Target: UPF0310 protein CBF30_03365, from Enterococcaceae.

Target sequence: MNATRYWIGVASYDHVSTGVKQQFCQVCHGKSTPLNRMNTGDWLIYYSPKYHFKDSEPYQHFTALGQILDAAAYQVEMAPHFLPFRRDVRYRKNITPLALSFVQQHPLWSEYQSRLRFGHFEIPHELFALIGKELTKYK

Starting nanobody (VHH), numbered sequentially along the chain: EVQLVESGGGLVQAGGSLRLSCVASGITQSILPAAWYRQPPGNERDWVATIFDGDMEDADSVKGRFTVSRDNAKNTLYLQMNSLEPEDTATYYCWDIFTPIWGQGTLVTVSS

Backbone model:
Amino acid sequence: MNATRYWIGVASYDHVSTGVKQQFCQVCHGKSTPLNRMNTGDWLIYYSPKYHFKDSEPYQHFTALGQILDAAAYQVEMAPHFLPFRRDVRYRKNITPLALSFVQQHPLWSEYQSRLRFGHFEIPHELFALIGKELTKYK
Amino acid sequence: EVQLVESGGGLVQAGGSLRLSCVASGITQSILPAAWYRQPPGNERDWVATIFDGDMEDADSVKGRFTVSRDNAKNTLYLQMNSLEPEDTATYYCWDIFTPIWGQGTLVTVSS
């Protein structure tokens, strides 16, 4: 197995919550390519710009932390014309959502802020640890 | 500063069992190791198993044969290995996901 990699995925909190309950991740409108880039044992943090997908008000929190499991991406039918790809994830319980403003104070984040628009991207371990420790602080 | 010390390795016959231990020093309660990795001779380091909130996930190569547990009072992570096979021969490492350091590991040799 190659060195462990760390990822941010972007989805509304209601979508993230469904994935946490059902132990899957889905990113970039259900594309398979971002899922296939992640290796078994990699770590995923979700960022949620909105609480519900159609909200006009921002939420802007990190909302989940999990490990990519030893299974290939698979396709599901969510609706007649929506067949997204998913990948199995083991999510950490008892996380506290973390406001984006926390990481915006840290110099390391400045290089990654614009990547949120891409919906899925790799981060260095230092950034993963910064966010992950705060998400799990109150366990 | 975090320092990880693995122990409990040794020579064991196929079908046998071993329990590995990992002690972390200089750590608060929130930084205890949560995962085991192994490096077979001449190969890359592979993920073995992870424990979160008392729940465990394991890699297919060890499926159902290894159990991870933690004693928070002793800051110690355990790996109980059962039904050992020669393919399990490796140096075993514990790992904390938020602190990317490795100890010296503990060698497990499984003979037929």
């Amino acid at each position: 197995m190659n060195a462990t990699r760390y990822w941010i995925g972007v989805a509304s909190y209601d979508h993230v919550s469904t994935g946490v309950k059902q132990q899957f991740c889905q990113v970039c409108h259900g594309k398979s390519t971002p899922l296939n880039r992640m290796n078994t044992g990699d770590w995923l943090i979700y960022y949620s710009p909105k609480y519900h997908f159609k909200d006009s008000e921002p939420y802007q929190h990190f909302t989940a932390l999990g490990q990519i499991l030893d299974a290939a991406a698979y396709q599901v039918e969510m609706a007649p014309h929506f067949l997204p790809f998913r990948r199995d994830v083991r999510y950490r319980k008892n996380i506290t959502p973390l406001a984006l403003s926390f990481v915006q104070q840290h110099p390391l984040w400045s290089e990654y802020q614009s990547r949120l628009r891409f919906g899925h991207f790799e981060i260095p371990h230092e950034l993963f640890a910064l966010i992950g420790k705060e998400l799990t602080k109150y366990k | 500063e975090v320092q990880l010390v693995e122990s409990g390795g040794g020579l064991v016959q196929a079908g046998g069992s071993l329990r590995l231990s990992c002690v972390a020093s200089g750590i608060t309660q929130s930084i205890l190791p949560a995962a085991w990795y192994r490096q077979p001779p001449g190969n890359e380091r592979d993920w073995v198993a992870t424990i979160f909130d008392g729940d465990m996930e394991d890699a297919d190569s060890v499926k159902g044969r290894f159990t991870v547990s933690r004693d928070n009072a002793k800051n110690t992570l355990y790996l109980q290995m059962n039904s050992l096979e020669p393919e399990d021969t490796a140096t075993y490492y514990c790992w904390d996901i938020f602190t990317p350091i490795w100890g010296q590991g503990t060698l497990v040799t499984v003979s037929s």

All structures here are computed, and each edit's effect is inferred from the predicted interface rather than measured.

## Step 1: S30Q

The S30Q mutation is predicted to spare affinity for the target. Neither serine nor glutamine at this CDR1 position keeps hold of the target. Binder E44 gains a hydrogen bond to the backbone of target A3, without evident benefit. The starting design remains the parent, on which the next edits are made.

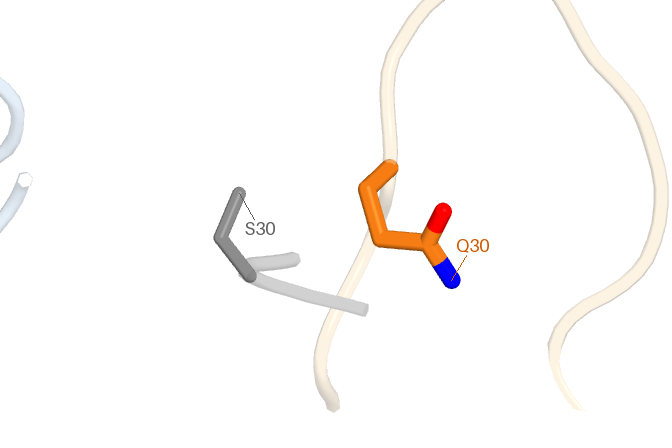
S30Q, with the old binder laid onto the new pose (old side chain gray, new orange; target residues are blue, though none is near enough here). Only one of the repeated predictions is pictured each time, with dashes for its possible hydrogen bonds; the text follows the consensus of the predictions, so the two can differ.

## Step 2: F52W + P100N

F52W + P100N is expected to raise affinity greatly. In CDR2, F52 rests against target W43 and R92. The larger tryptophan keeps both, reaches target L65 and T136, and adds a backbone hydrogen bond to R92. In CDR3, N100 lies against target H125, as proline does. Elsewhere, binder D55 gains a salt bridge to target R92, while binder D53 lets go of target K93. The broader aromatic surface probably helps, though neither edit is tested alone. Both are carried forward.

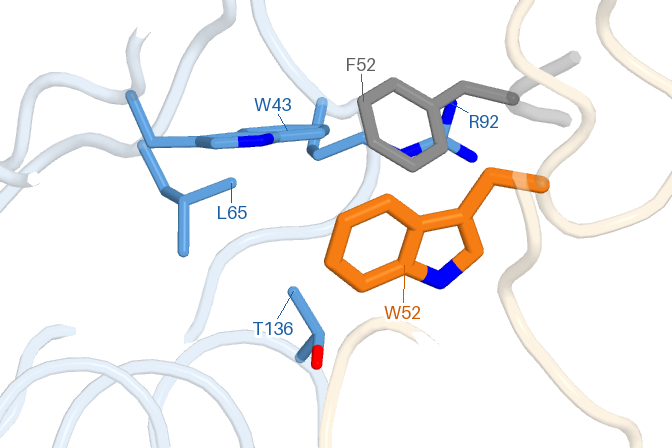
F52W among target W43, L65, R92 and T136.

## Step 3: D55G + F98L

When D55G + F98L is modeled, the complex is strongly destabilized. The variant cannot be placed reliably, so only the parent's contacts offer clues. Glycine removes the CDR2 carboxylate that pairs with target R92. Leucine replaces a CDR3 ring covering target F128, A129, G132, K133 and Y138. Either loss could matter, and the parent stays.

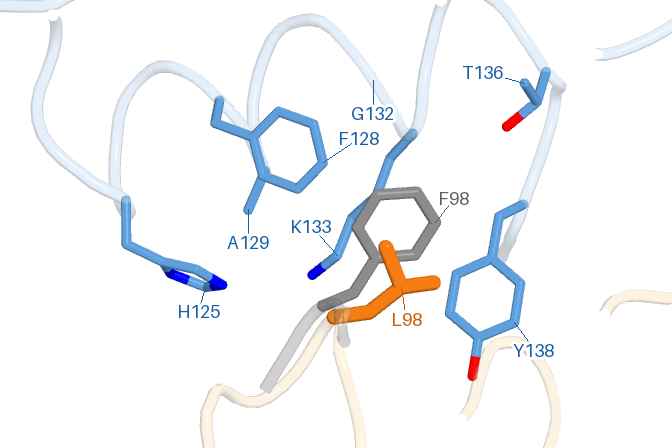
F98L laid onto the parent's pose, with target H125, F128, A129, G132, K133, T136 and Y138.

## Step 4: E57V + I97T

The E57V + I97T pair is predicted to compromise affinity severely. V57 touches target L69 and R90 but cannot keep glutamate's salt bridge to R90. T97 retains isoleucine's contacts with target W43, F128 and H125, yet brings a hydroxyl to an aromatic patch that may prefer hydrocarbon. Binder W52 also loses its hydrogen bond to target R92 and its contact with T136. Neither edit is kept.

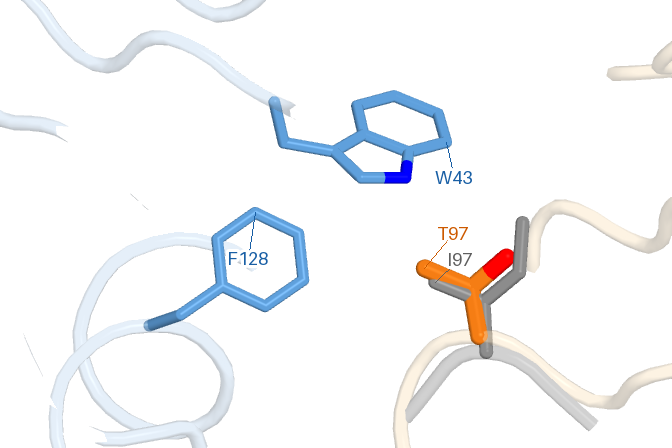
I97T beside target W43 and F128.

## Step 5: W52F + D53Y

W52F + D53Y is expected to lower affinity sharply. No dependable pose emerges. The edits shrink the ring spanning target W43, L65, R92 and T136 and remove the neighboring charge that pairs with R92. Weakening both holds on this arginine is a plausible cause. The parent is unchanged.

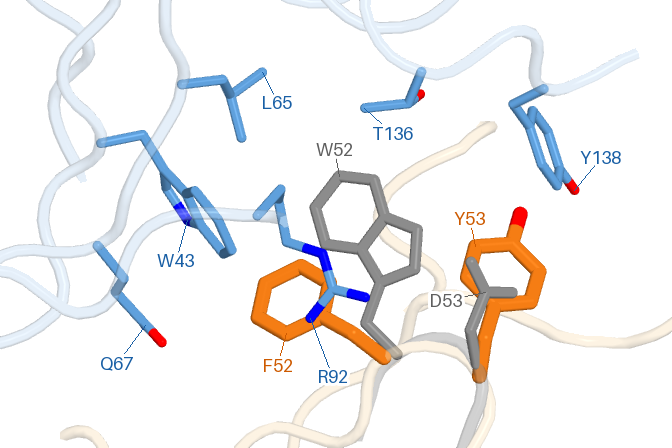
W52F + D53Y laid onto the parent's pose, near target W43, L65, R92 and T136.

## Step 6: F98W

When F98W is modeled, the complex is stabilized. Tryptophan covers the same stretch of target helix as phenylalanine (F128, A129, G132 and K133), though contact with target Y138 lapses. Alanine and glycine leave a shallow surface on a helix, which a wider ring probably fills better. Binder D53 also gains a salt bridge to target K139. F98W joins the parent.

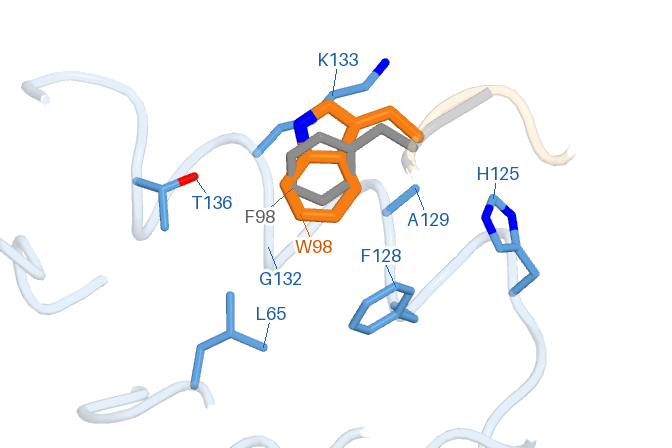
F98W with nearby target residues, including F128, A129, G132 and K133.

## Step 7: T99Q + N100Y

The T99Q + N100Y pair is predicted to compromise affinity heavily. Q99 only grazes target H125, as threonine does, along with K133, and Y100 keeps asparagine's contact with H125. The losses lie further off: binder D53 leaves target K139, and binder W95 leaves target T4. The added bulk may shift how the binder sits. Both edits are dropped.

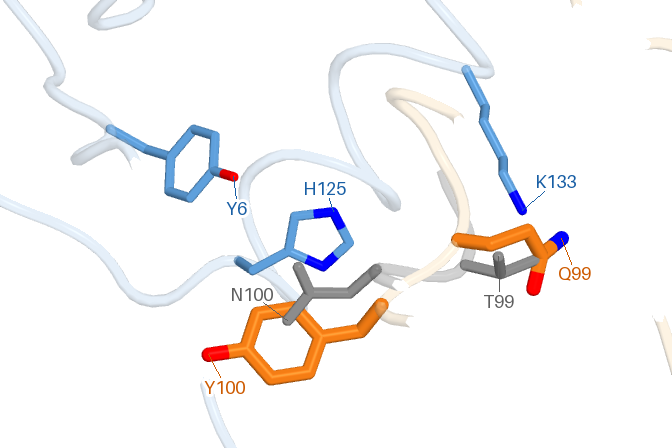
T99Q + N100Y with target Y6, H125 and K133.

## Step 8: W98V + T99A

W98V + T99A is expected to lower affinity greatly, and the variant's placement is uncertain. Valine is probably too short to cover the target helix from F128 to K133. Since T99 hardly meets the target, the missing ring is the likelier cause, though it is not isolated. The parent stands.

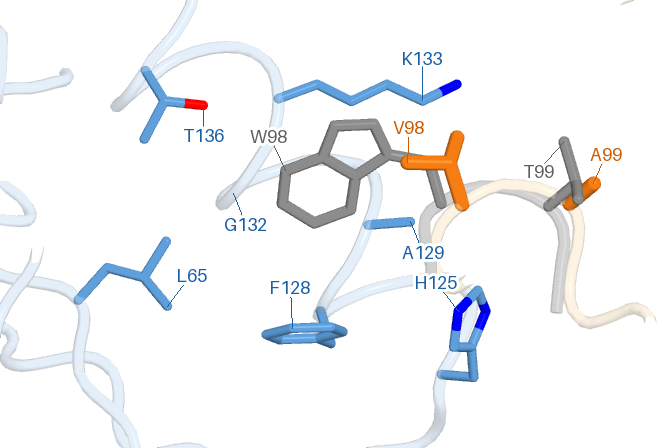
W98V + T99A laid onto the parent's pose, near target H125, F128, A129, G132 and K133.

## Step 9: T99N + N100K

When T99N + N100K is modeled, the complex is strongly destabilized. N99 brushes target K133 instead of H125, and K100 still lies against H125. Binder W95, however, loses both target T4 and Y6. As in step 7, a larger residue at 100 accompanies lost contact at W95, hinting at a disturbed CDR3. Neither edit is retained.

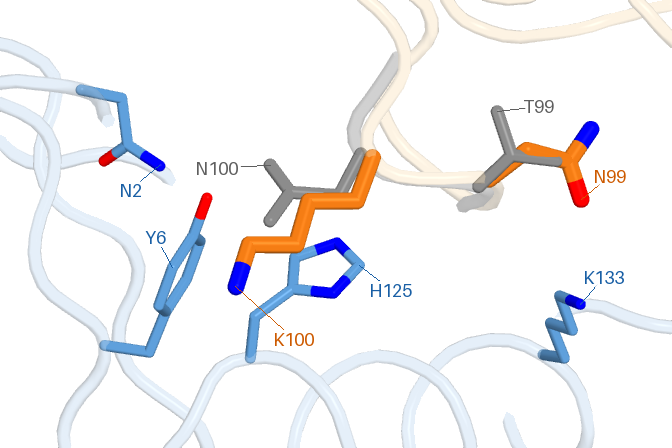
T99N + N100K with target N2, Y6, H125 and K133.

## Step 10: D55E + M56T

The D55E + M56T pair is predicted to boost affinity. D55 pairs with target R92, whereas glutamate, one methylene longer, forms salt bridges with target R90 and K93. M56 has no lasting contact, but T56 makes a backbone hydrogen bond to target R90. Longer reach and a better-placed backbone may both suit this basic patch; their shares are unresolved. Both edits enter the parent.

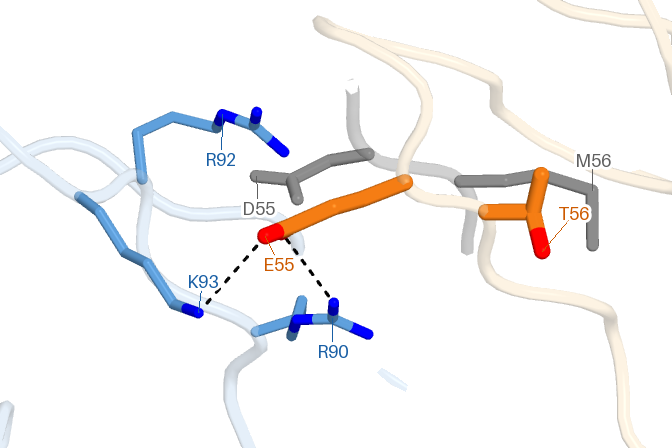
D55E + M56T with target R90, R92 and K93.

## Step 11: W52G + T56S

W52G + T56S is expected to lower affinity steeply, leaving no trustworthy pose. Glycine removes the whole side chain lying against target W43, L65, R92 and T136, and may loosen CDR2. Serine could in principle keep the backbone bond to target R90, so suspicion falls mainly on W52G. The parent is kept.

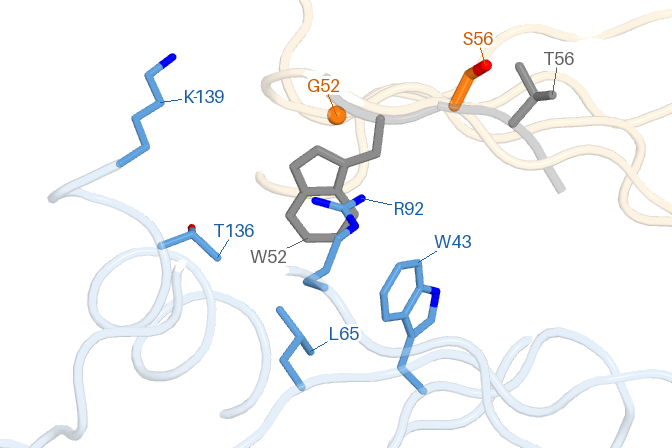
W52G + T56S with target W43, L65, R92, T136 and K139.

## Step 12: D58Y + T99N

When D58Y + T99N is modeled, the complex's stability is essentially unaffected. Position 58 has no persistent contact either way, and N99 only skims target H125 and K133. Binder E55 and T56 lose their bonds to target R90, suggesting that these are not essential. The pair is not carried forward.

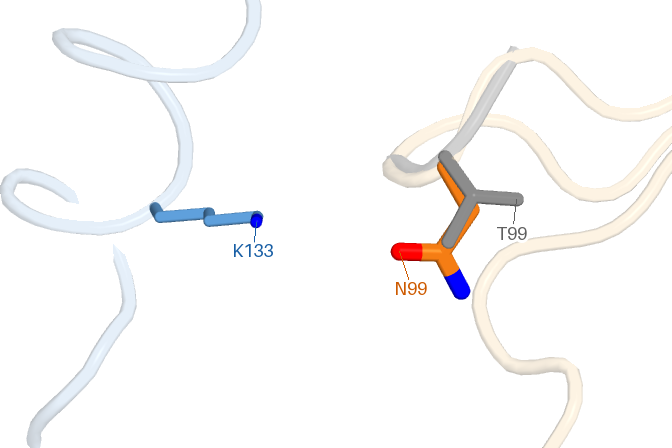
T99N beside target K133.

## Step 13: Q29L + E57V

The Q29L + E57V pair is predicted to compromise affinity. Position 29 in CDR1 holds no target contact before or after. V57 gives up the salt bridge to target R90 and only brushes Q67, L69 and R90, while binder D53 loses its packing against target K139. This step cannot say which edit is responsible. The parent stays.

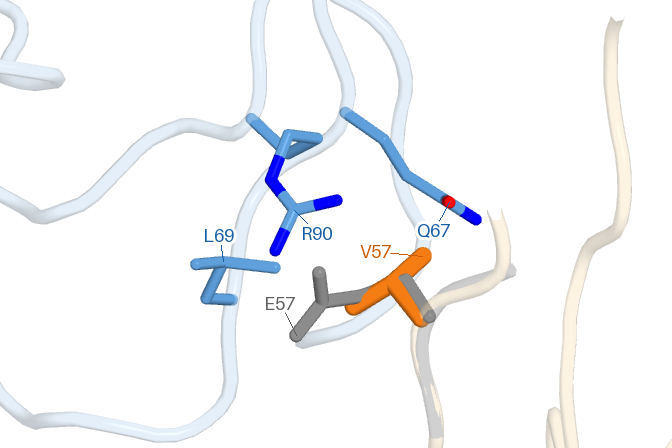
E57V with target Q67, L69 and R90.

## Step 14: E57V

E57V alone is expected to leave affinity roughly intact. Valine loses target L69 and the salt bridge to R90, but still rests against that arginine. The charge therefore looks dispensable here. This points to Q29L in step 13 and, less firmly because the parent differs, to I97T in step 4. The parent keeps E57.

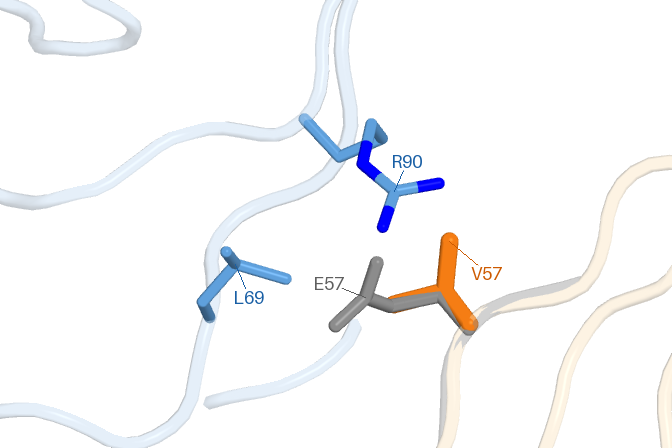
E57V with target L69 and R90.

## Step 15: Q29L

When Q29L is modeled alone, the complex is destabilized. Neither residue steadily engages the target. Binder W95 loses target T4, but that also happens harmlessly in step 14, so the contacts do not explain the result. Q29 stays.

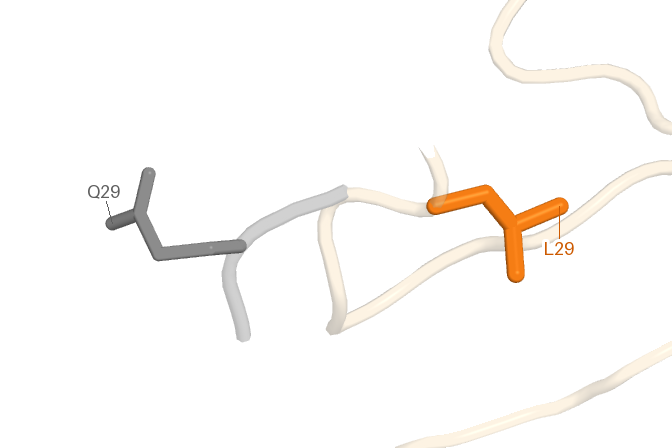
Q29L, with the old binder laid onto the new pose and no target residue close enough to draw.

## Step 16: T99N

The T99N mutation is predicted to spare affinity. Asparagine, like threonine, only grazes target H125. This tolerance makes N100K the likelier source of the loss in step 9, although the parent has since changed. T99 is retained.

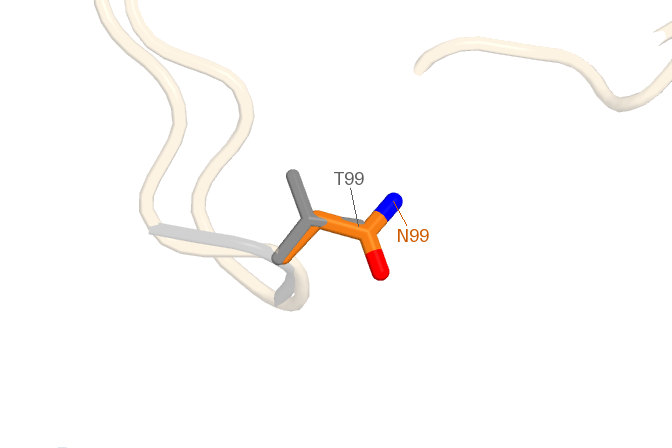
T99N, with no target residue close enough to draw.

## Resulting design

The best design is the parent from step 10, carrying F52W + D55E + M56T + F98W + P100N. Its interface is confidently modeled, and its predicted binding is far better than that of the start.

Final sequence: EVQLVESGGGLVQAGGSLRLSCVASGITQSILPAAWYRQPPGNERDWVATIWDGETEDADSVKGRFTVSRDNAKNTLYLQMNSLEPEDTATYYCWDIWTNIWGQGTLVTVSS

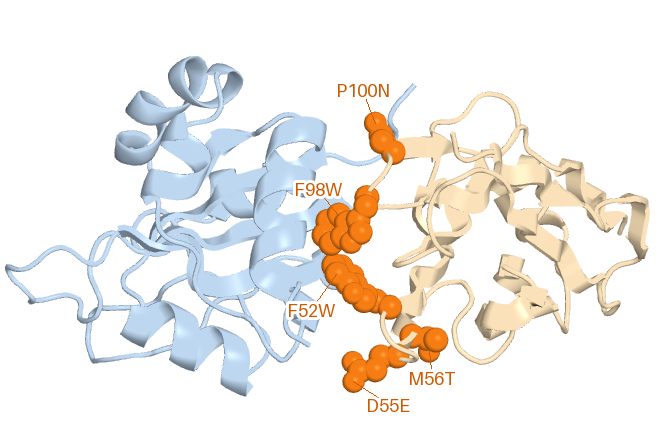
The whole final complex, target pale blue and binder pale orange, with side chains that differ from the start as orange spheres.

## What this target wants

The predictions favor two large aromatic anchors on the binder: W52 against target W43, L65, R92 and T136, and W98 on the target helix from F128 to K133. Only W98's benefit is shown by a single edit. Hydrophobic I97 appears suited to target W43 and F128, and the compact N100 sits against target H125. Binder Y37, W47, T50, D60 and W95 add contacts but are untested.

In CDR2, the favored design sets acidic D53 and E55 against target R90, R92, K93 and K139, with T56 adding a backbone hydrogen bond. Not every salt bridge counts: E57V is tolerated, as are S30Q and T99N away from the main contacts.

The predictions disfavor variants that shrink either anchor, remove the charge at 53 or 55, make 97 polar, or put tyrosine or lysine at 100, though all that evidence comes from paired edits. They also disfavor Q29L, even though that position has no steady contact with the target.